# Designing a nanobody against UPF0298 protein SAB0986

Target, UPF0298 protein SAB0986 from Staphylococcus aureus: MNLIPRTSIVVYLKHMKHERQIRKYGHIVHSNRDRKFVIMYVNEQDVDQIVHKLMQLKYVRHIDGSPYKYLKKTYEKEKHEIYN

Starting nanobody, numbered sequentially along the chain: EVQLVESGGGLVQPGGSLRLSCAASGFTLSNYYTSWVRQAPGKGLEWIGTILRSGLTNYNPSLKSLVTISRDNSKNTLYLQMNSLRAEDTATYYCAAPDPNSYPLGIYNLGYWGQGTTVTVSS

Folding the sequences together gives this model.
């Protein structure tokens, strides 16, 4: 079985009640009610189609592309600082 | 170094059309979502639309019928076609790309901006 590359996107919503409606687009791994966003994992090959569909929804404010890269970079910086 | 340079602005009559260009250097446009954003005098930023890495496009619903975003990957250049222009379309038009370490879509957290090109719609 080959590993399928995955990436994460941050989906900002007008209201958190819509979290349930967007679960079908990917695997939600984090929800922030105060800031009205979810973090969703999707297959890398599908991310553009998923973003395209999500951005057509009236209750989606905007989407970050490639927050995984941001999160990994932050973690690596903190780890390096600890060992020095 | 990342650089975005808009061009093609100018004076145009109401009802006219205009095509803006955004030449990118220092990165490959087709690897990032890239956007057009405008700012009318004395107003806030208004998102026009975003072209995704695959070439799919999303538009501001209020502008969707007036604009078309396209990209020429061989020239690393982003385009904005505007039609049926009106006085309220007078603005500085920017192309923008995300910083991969922030929120790269929409009008939030766009990390790299061009200097803008000014479009004036006047009789």
């Amino acid at each position: 079985m080959n590993l399928i590359p995955r990436t994460s996107i941050v989906v900002y919503l007008k209201h958190m009640k819509h979290e349930r409606q967007i679960r079908k687009y990917g695997h939600i791994v984090h929800s922030n009610r105060d800031r009205k966003f979810v973090i969703m994992y999707v297959n890398e090959q599908d991310v553009d189609q998923i973003v395209h569909k999500l951005m057509q929804l009236k209750y989606v404010r905007h989407i970050d592309g490639s927050p995984y890269k941001y999160l990994k970079k932050t973690y690596e910086k903190e780890k390096h600082e600890i060992y020095n | 170094e990342v650089q975005l340079v808009e061009s093609g602005g100018g004076l145009v009559q109401p009802g006219g059309s205009l095509r803006l260009s955004c030449a990118a250097s220092g990165f490959t446009l087709s690897n990032y979502y890239t956007s057009w954003v405008r700012q009318a005098p004395g107003k806030g930023l208004e998102w026009i639309g975003t072209i995704l890495r695959s070439g799919l496009t999303n538009y501001n619903p209020s502008l969707k019928s007036l604009v078309t975003i396209s990209r020429d990957n061989s020239k690393n250049t982003l385009y904005l076609q505007m039609n049926s222009l009106r006085a309220e379309d007078t603005a500085t038009y920017y192309c923008a790309a995300p910083d991969p370490n922030s929120y790269p879509l929409g009008i939030y957290n766009l990390g790299y901006w061009g200097q803008g090109t000014t479009v004036t719609v006047s009789s």

All structures and outcomes here are computed rather than measured.

## The CDR loops, from target helix to strand

How do L52F and Y103V alter the way the binder recognises the target?

Result: Predicted recognition worsens sharply, and no reliable pose emerges. Binder L52 rests against target D48, V51 and H52, while Y103 has no steady partner. A bulkier ring at position 52 may crowd the helix, though neither swap is tested alone.

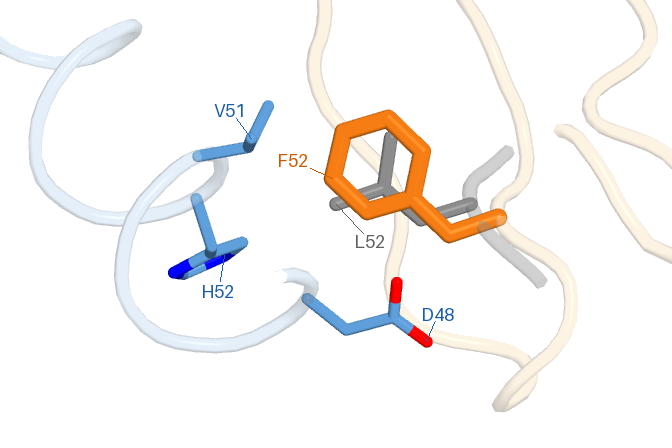
L52F beside target D48, V51 and H52, with the old side chain gray, the new one orange and target residues blue. These views use one predicted model apiece and draw its polar contacts as dashes; some don't hold up in repeat predictions, and the text doesn't count them.

Say we engineer T57I and L105V into the binder. Gain, loss, or no real change?

Result: A predicted gain, making this the running best. Binder L105 only grazes target I63 to G65; in a shifted pose, V105 meets target M55 and forms a backbone hydrogen bond with I63. The shorter side chain may let CDR3 settle closer. Binder I57 keeps the backbone bond to target H52, and binder N109 gains a hydrogen bond to target D64.

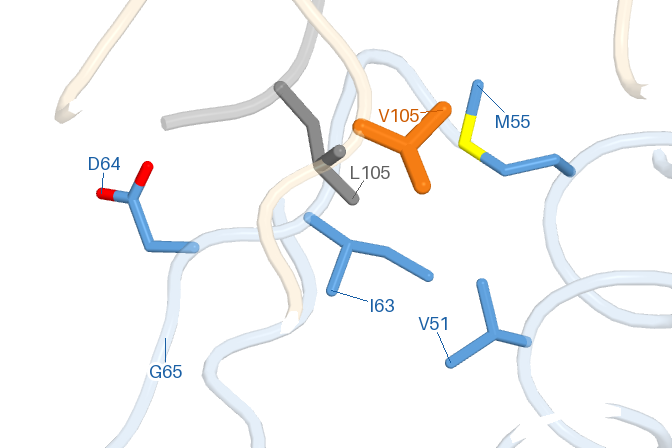
L105V with target V51, M55 and I63 to G65.

Is the Y32S, S54G, N109G design an improvement over the running best?

Result: No, it is a large predicted step backward. The pose moves and binder S32 hydrogen-bonds to target Y68, but the glycines give up the bonds from S54 to target D48 and from N109 to target D64. Those losses, perhaps with floppier loops, seem to outweigh the new contact.

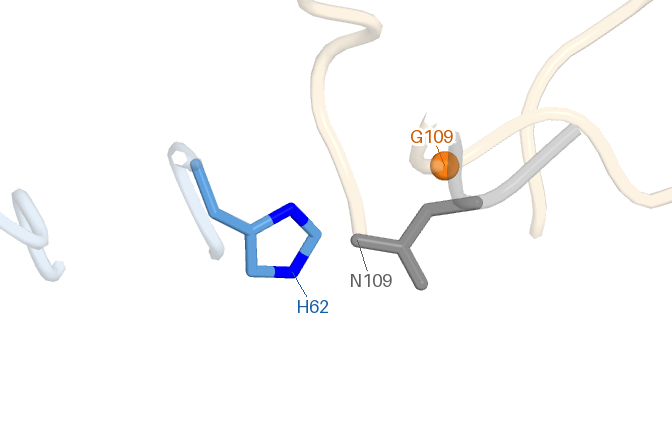
N109G near target H62, with the old binder overlaid on the new pose.

Give me a call on Y33M, Y103R and N109Q: keep, cut, or indifferent?

Result: Cut; predicted binding worsens greatly. In the running best, binder Y33, Y103 and N109 hydrogen-bond to target D48, E44 and D64 respectively. Disturbing them together may remove too much support, but the new pose is too uncertain to tell.

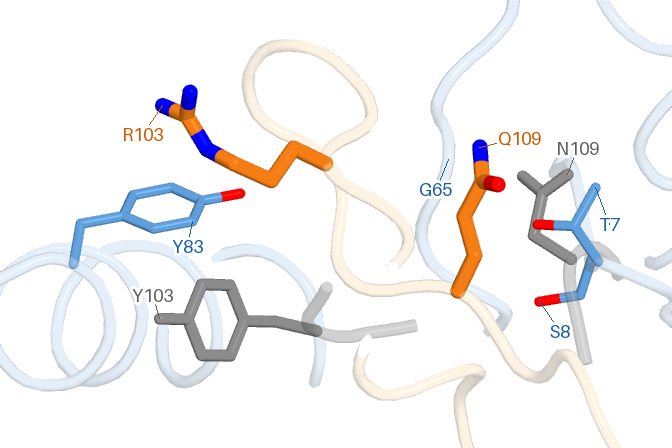
Y103R and N109Q with target T7, S8, G65 and Y83, old binder overlaid.

I'm curious: do L56S and N58W leave the target bound more firmly?

Result: No, far less firmly in the prediction, with no dependable pose. Binder L56 lies against target Q49 and H52, and N58 hydrogen-bonds to that histidine. Serine may cover too little of the helix, or tryptophan may not fit.

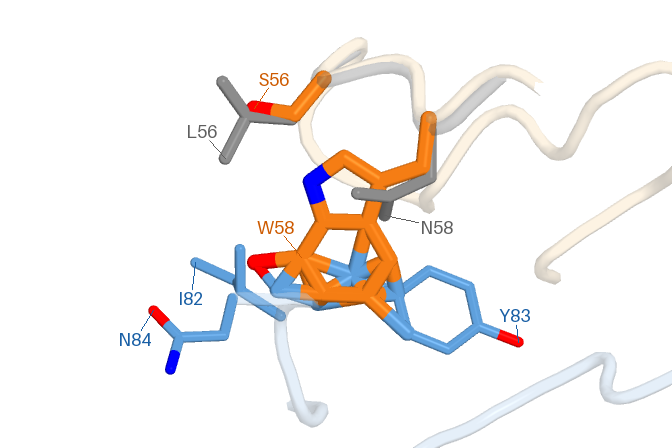
L56S and N58W with target I82, Y83 and N84, old binder overlaid.

## The CDR3 tip and the contacts around target D48

How do S54H and S102L alter recognition of the target?

Result: Modelled recognition becomes much worse. Binder S54 hydrogen-bonds to target D48, while S102 skims target G65 and S66. Both replacements add bulk, but without a trustworthy pose the contacts cannot identify the cause.

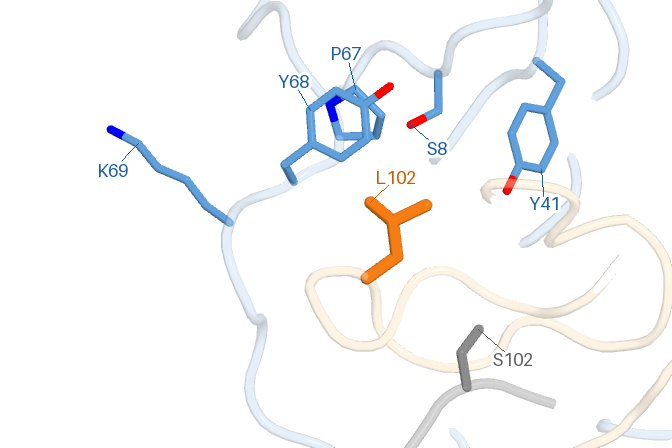
S102L with target S8, Y41 and P67 to K69, old binder overlaid.

Say we introduce R53Y and P104Y. Gain, loss, or no real change?

Result: A large predicted loss, leaving the binder's placement unresolved. Binder R53 forms salt bridges with target E44 and D48, which neutral tyrosine cannot reproduce. That is a plausible cause, although replacing the lightly touching P104 with a large ring could also disturb CDR3.

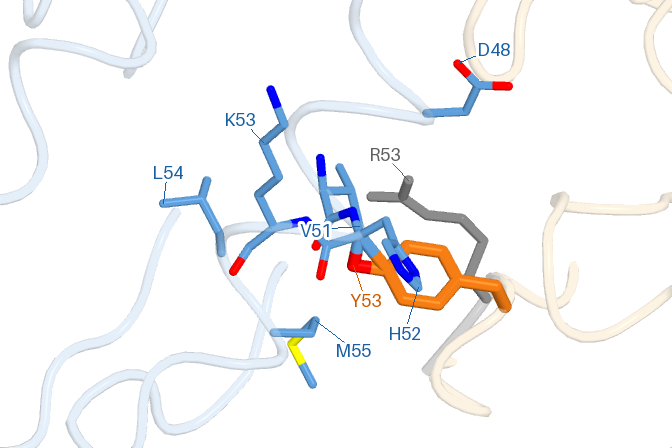
R53Y with target D48 and V51 to M55, old binder overlaid.

Is the Y103I, P104S design an improvement over the running best?

Result: Yes, a predicted improvement, and both swaps carry forward. Binder Y103 touches target T7 and V47 and hydrogen-bonds to E44; I103 instead lies against target G65, bonding backbone to backbone. Binder S104 stays peripheral, but removing proline may free the loop for this pairing. The pose shifts, costing binder R53 its salt bridge to target E44.

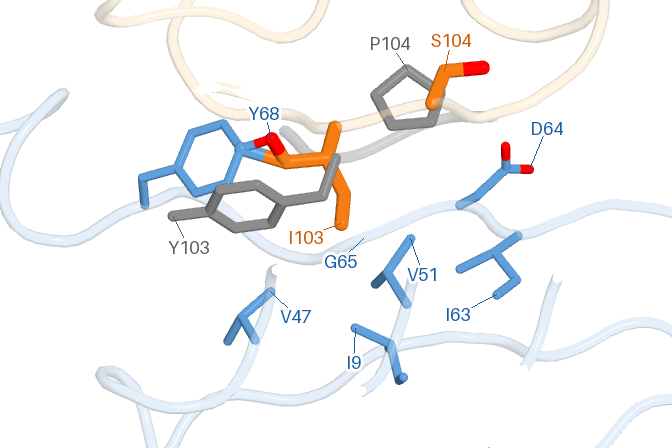
Y103I and P104S with target I9, V47 and I63 to G65, old binder overlaid.

What is the call on S54V, N101G and Y108T: keep, cut, or indifferent?

Result: Keep; predicted binding improves slightly, giving a new running best. Binder position 108 trades contact with target H62 for a hydrogen bond to D64, possibly the source of the gain. Binder V54 retains the backbone bond to target D48, G101 has no steady partner, and I57 loses its bond to target H52.

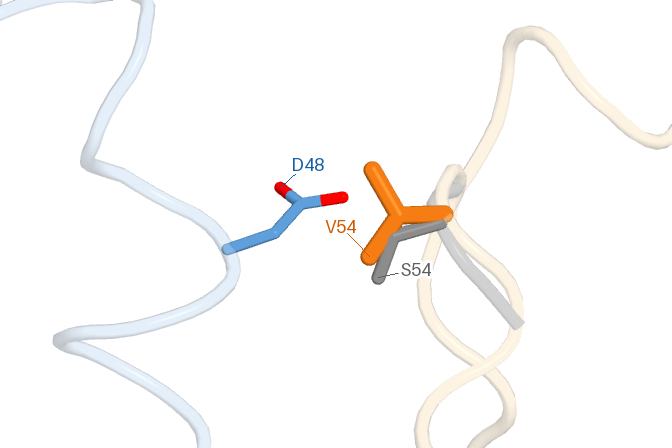
S54V beside target D48, old binder overlaid.

I'd appreciate your insight: do V54N and N58S leave the target bound more firmly?

Result: No, about as firmly in the prediction, so neither is kept. Binder N54 meets target D48 much as valine does. Binder S58 still touches target M55 but loses asparagine's bonds to H52. Binder I57 regains its bond to that histidine and I103 packs more widely, which may compensate.

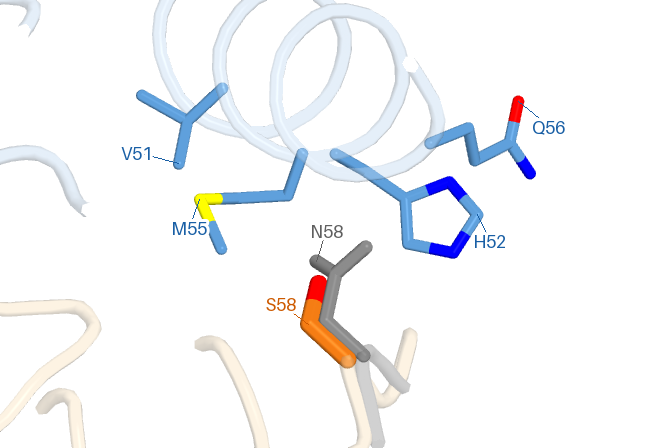
N58S with target V51, H52, M55 and Q56.

## The target's charged residues D48, D64 and K69

How do Y33R and S104W alter the way the binder recognises the target?

Result: Predicted recognition worsens greatly. Binder R33 replaces tyrosine's hydrogen bond and packing at target D48 with a salt bridge, and W104 leans on target D64. However, binder R53 loses its own bridge to D48, suggesting that the arginines compete for one carboxylate.

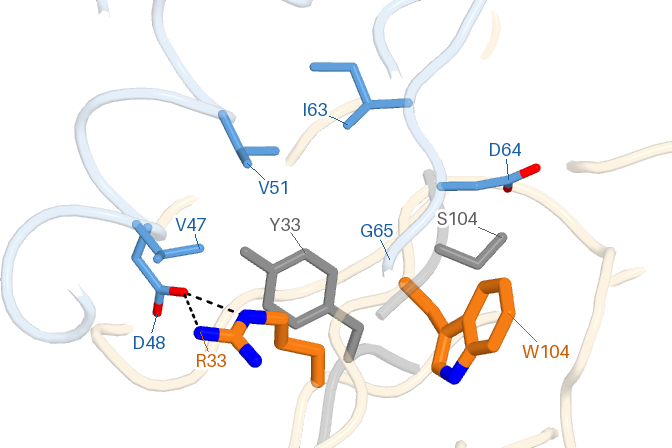
Y33R and S104W with target V47, D48, V51 and I63 to G65.

Say we build in V54E, T108L and N109W. Gain, loss, or no real change?

Result: A large computed loss. Binder W109 spreads across target D64, K69, Y70 and K73, but L108 forfeits threonine's hydrogen bond to D64. Binder E54 also puts a negative charge beside target D48, and that repulsion may help outweigh the added surface.

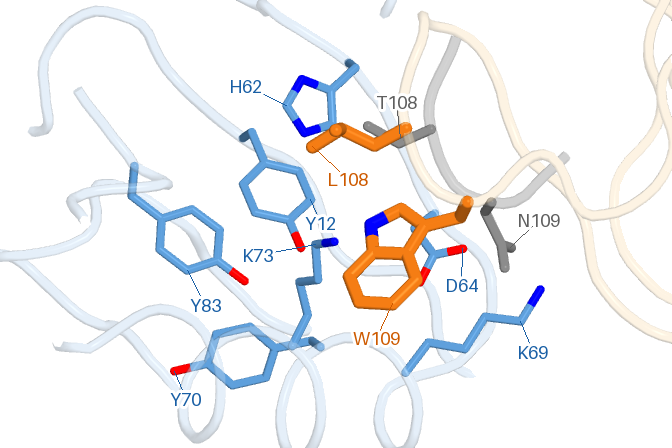
T108L and N109W with target H62, D64, K69, Y70 and K73.

Is the L52K, L56S, T108L design an improvement over the running best?

Result: No, it is predicted to be far worse, with no credible pose. Binder L52 and L56 cover the helix around target H52, a job that charged or small polar side chains probably do poorly. Binder L108 also lacks the hydroxyl suited to target D64.

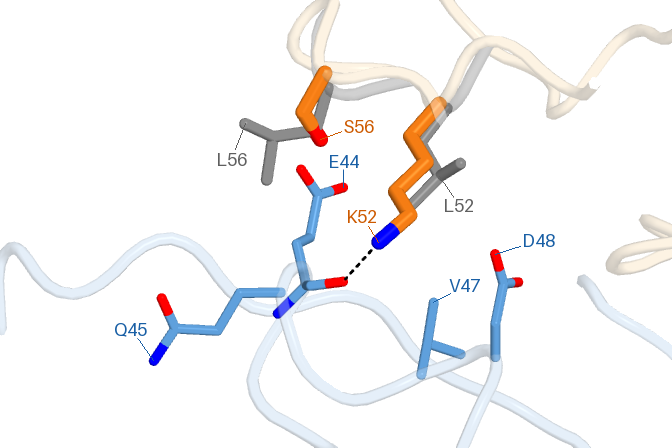
L52K and L56S with target E44, Q45, V47 and D48, old binder overlaid.

Give me a call on I57E, D99Q and S104K: keep, cut, or indifferent?

Result: Cut; expected binding falls steeply. Binder K104 gains a salt bridge to target D64, E57 makes a backbone bond to target H52, and position 99 stays unengaged. Meanwhile binder Y33, L52 and R53 each lose a contact with target D48, so gains along the strand may come at the helix's expense.

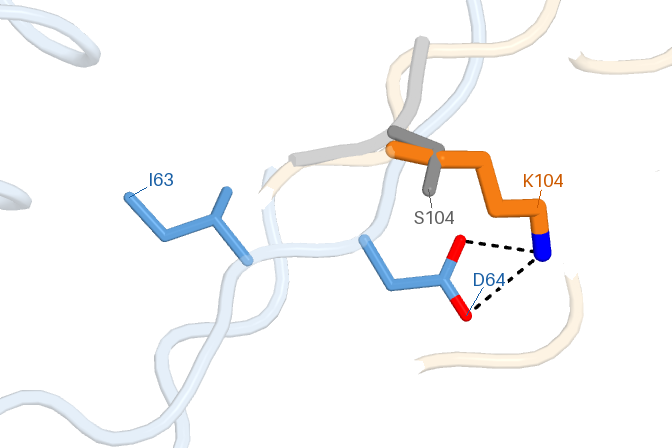
S104K beside target I63 and D64.

I'm curious: do T34M, V54S and G111D leave the target bound more firmly?

Result: No, about as firmly in the model, and the running best stands. Binder S54 adds a hydrogen bond to target D48, D111 and D99 form salt bridges with target K69, and M34 has no steady contact. Lost contacts from binder R53 and N58 to the helix may offset these additions.

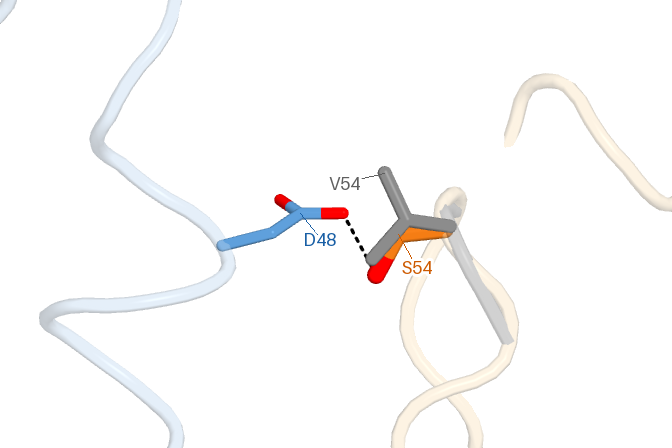
V54S beside target D48.

How do Y33F, V54H and D99K alter recognition of the target?

Result: Predicted recognition is essentially unchanged, so these swaps are left out. Binder F33 loses the hydrogen bond to target D48 yet rests against D48 and V51, suggesting that the ring matters more than its hydroxyl. Binder H54 preserves the backbone bond to D48, and K99 finds no lasting partner.

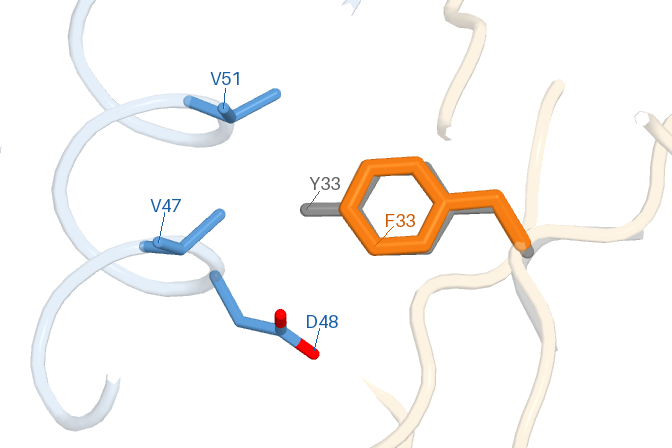
Y33F with target V47, D48 and V51.

## The whole interface

The best design carries S54V, T57I, N101G, Y103I, P104S, L105V and Y108T. It is predicted to bind far better than the start, with a confidently modelled interface in which binder R53 again reaches target E44.

Final sequence: EVQLVESGGGLVQPGGSLRLSCAASGFTLSNYYTSWVRQAPGKGLEWIGTILRVGLINYNPSLKSLVTISRDNSKNTLYLQMNSLRAEDTATYYCAAPDPGSISVGITNLGYWGQGTTVTVSS

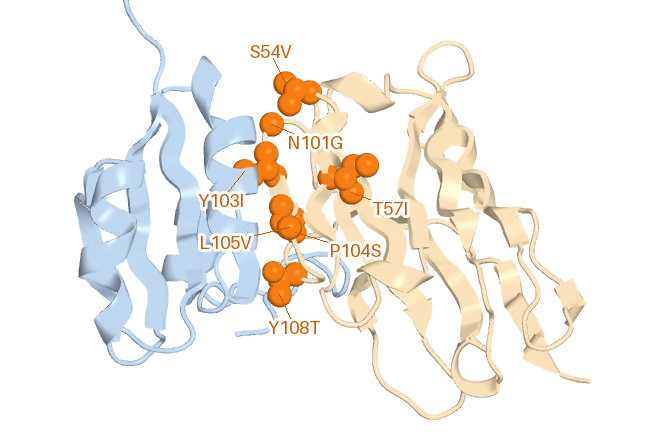
The final complex, with the target pale blue, the binder pale orange and side chains that differ from the start as orange spheres.

Along the target helix, the predictions favor an aromatic ring at binder position 33, arginine at 53 facing target E44 and D48, and leucines at 52 and 56 around target H52. Binder W47 and N58 cover target M55, with serine also tolerated at 58. Position 54 bonds through its backbone and can accept serine, valine, asparagine or, in one setting, histidine.

Along the target strand, they favor compact, branched side chains: binder I103 and V105, whose backbones pair with target G65 and I63, and T108, which joins N109 at target D64.

They disfavor an acid at binder position 54, a competing arginine at 33, replacing the helix-facing leucines or N109, and gaining contacts elsewhere while loosening those at target D48. Because every design combines swaps, these single-position preferences remain inferences.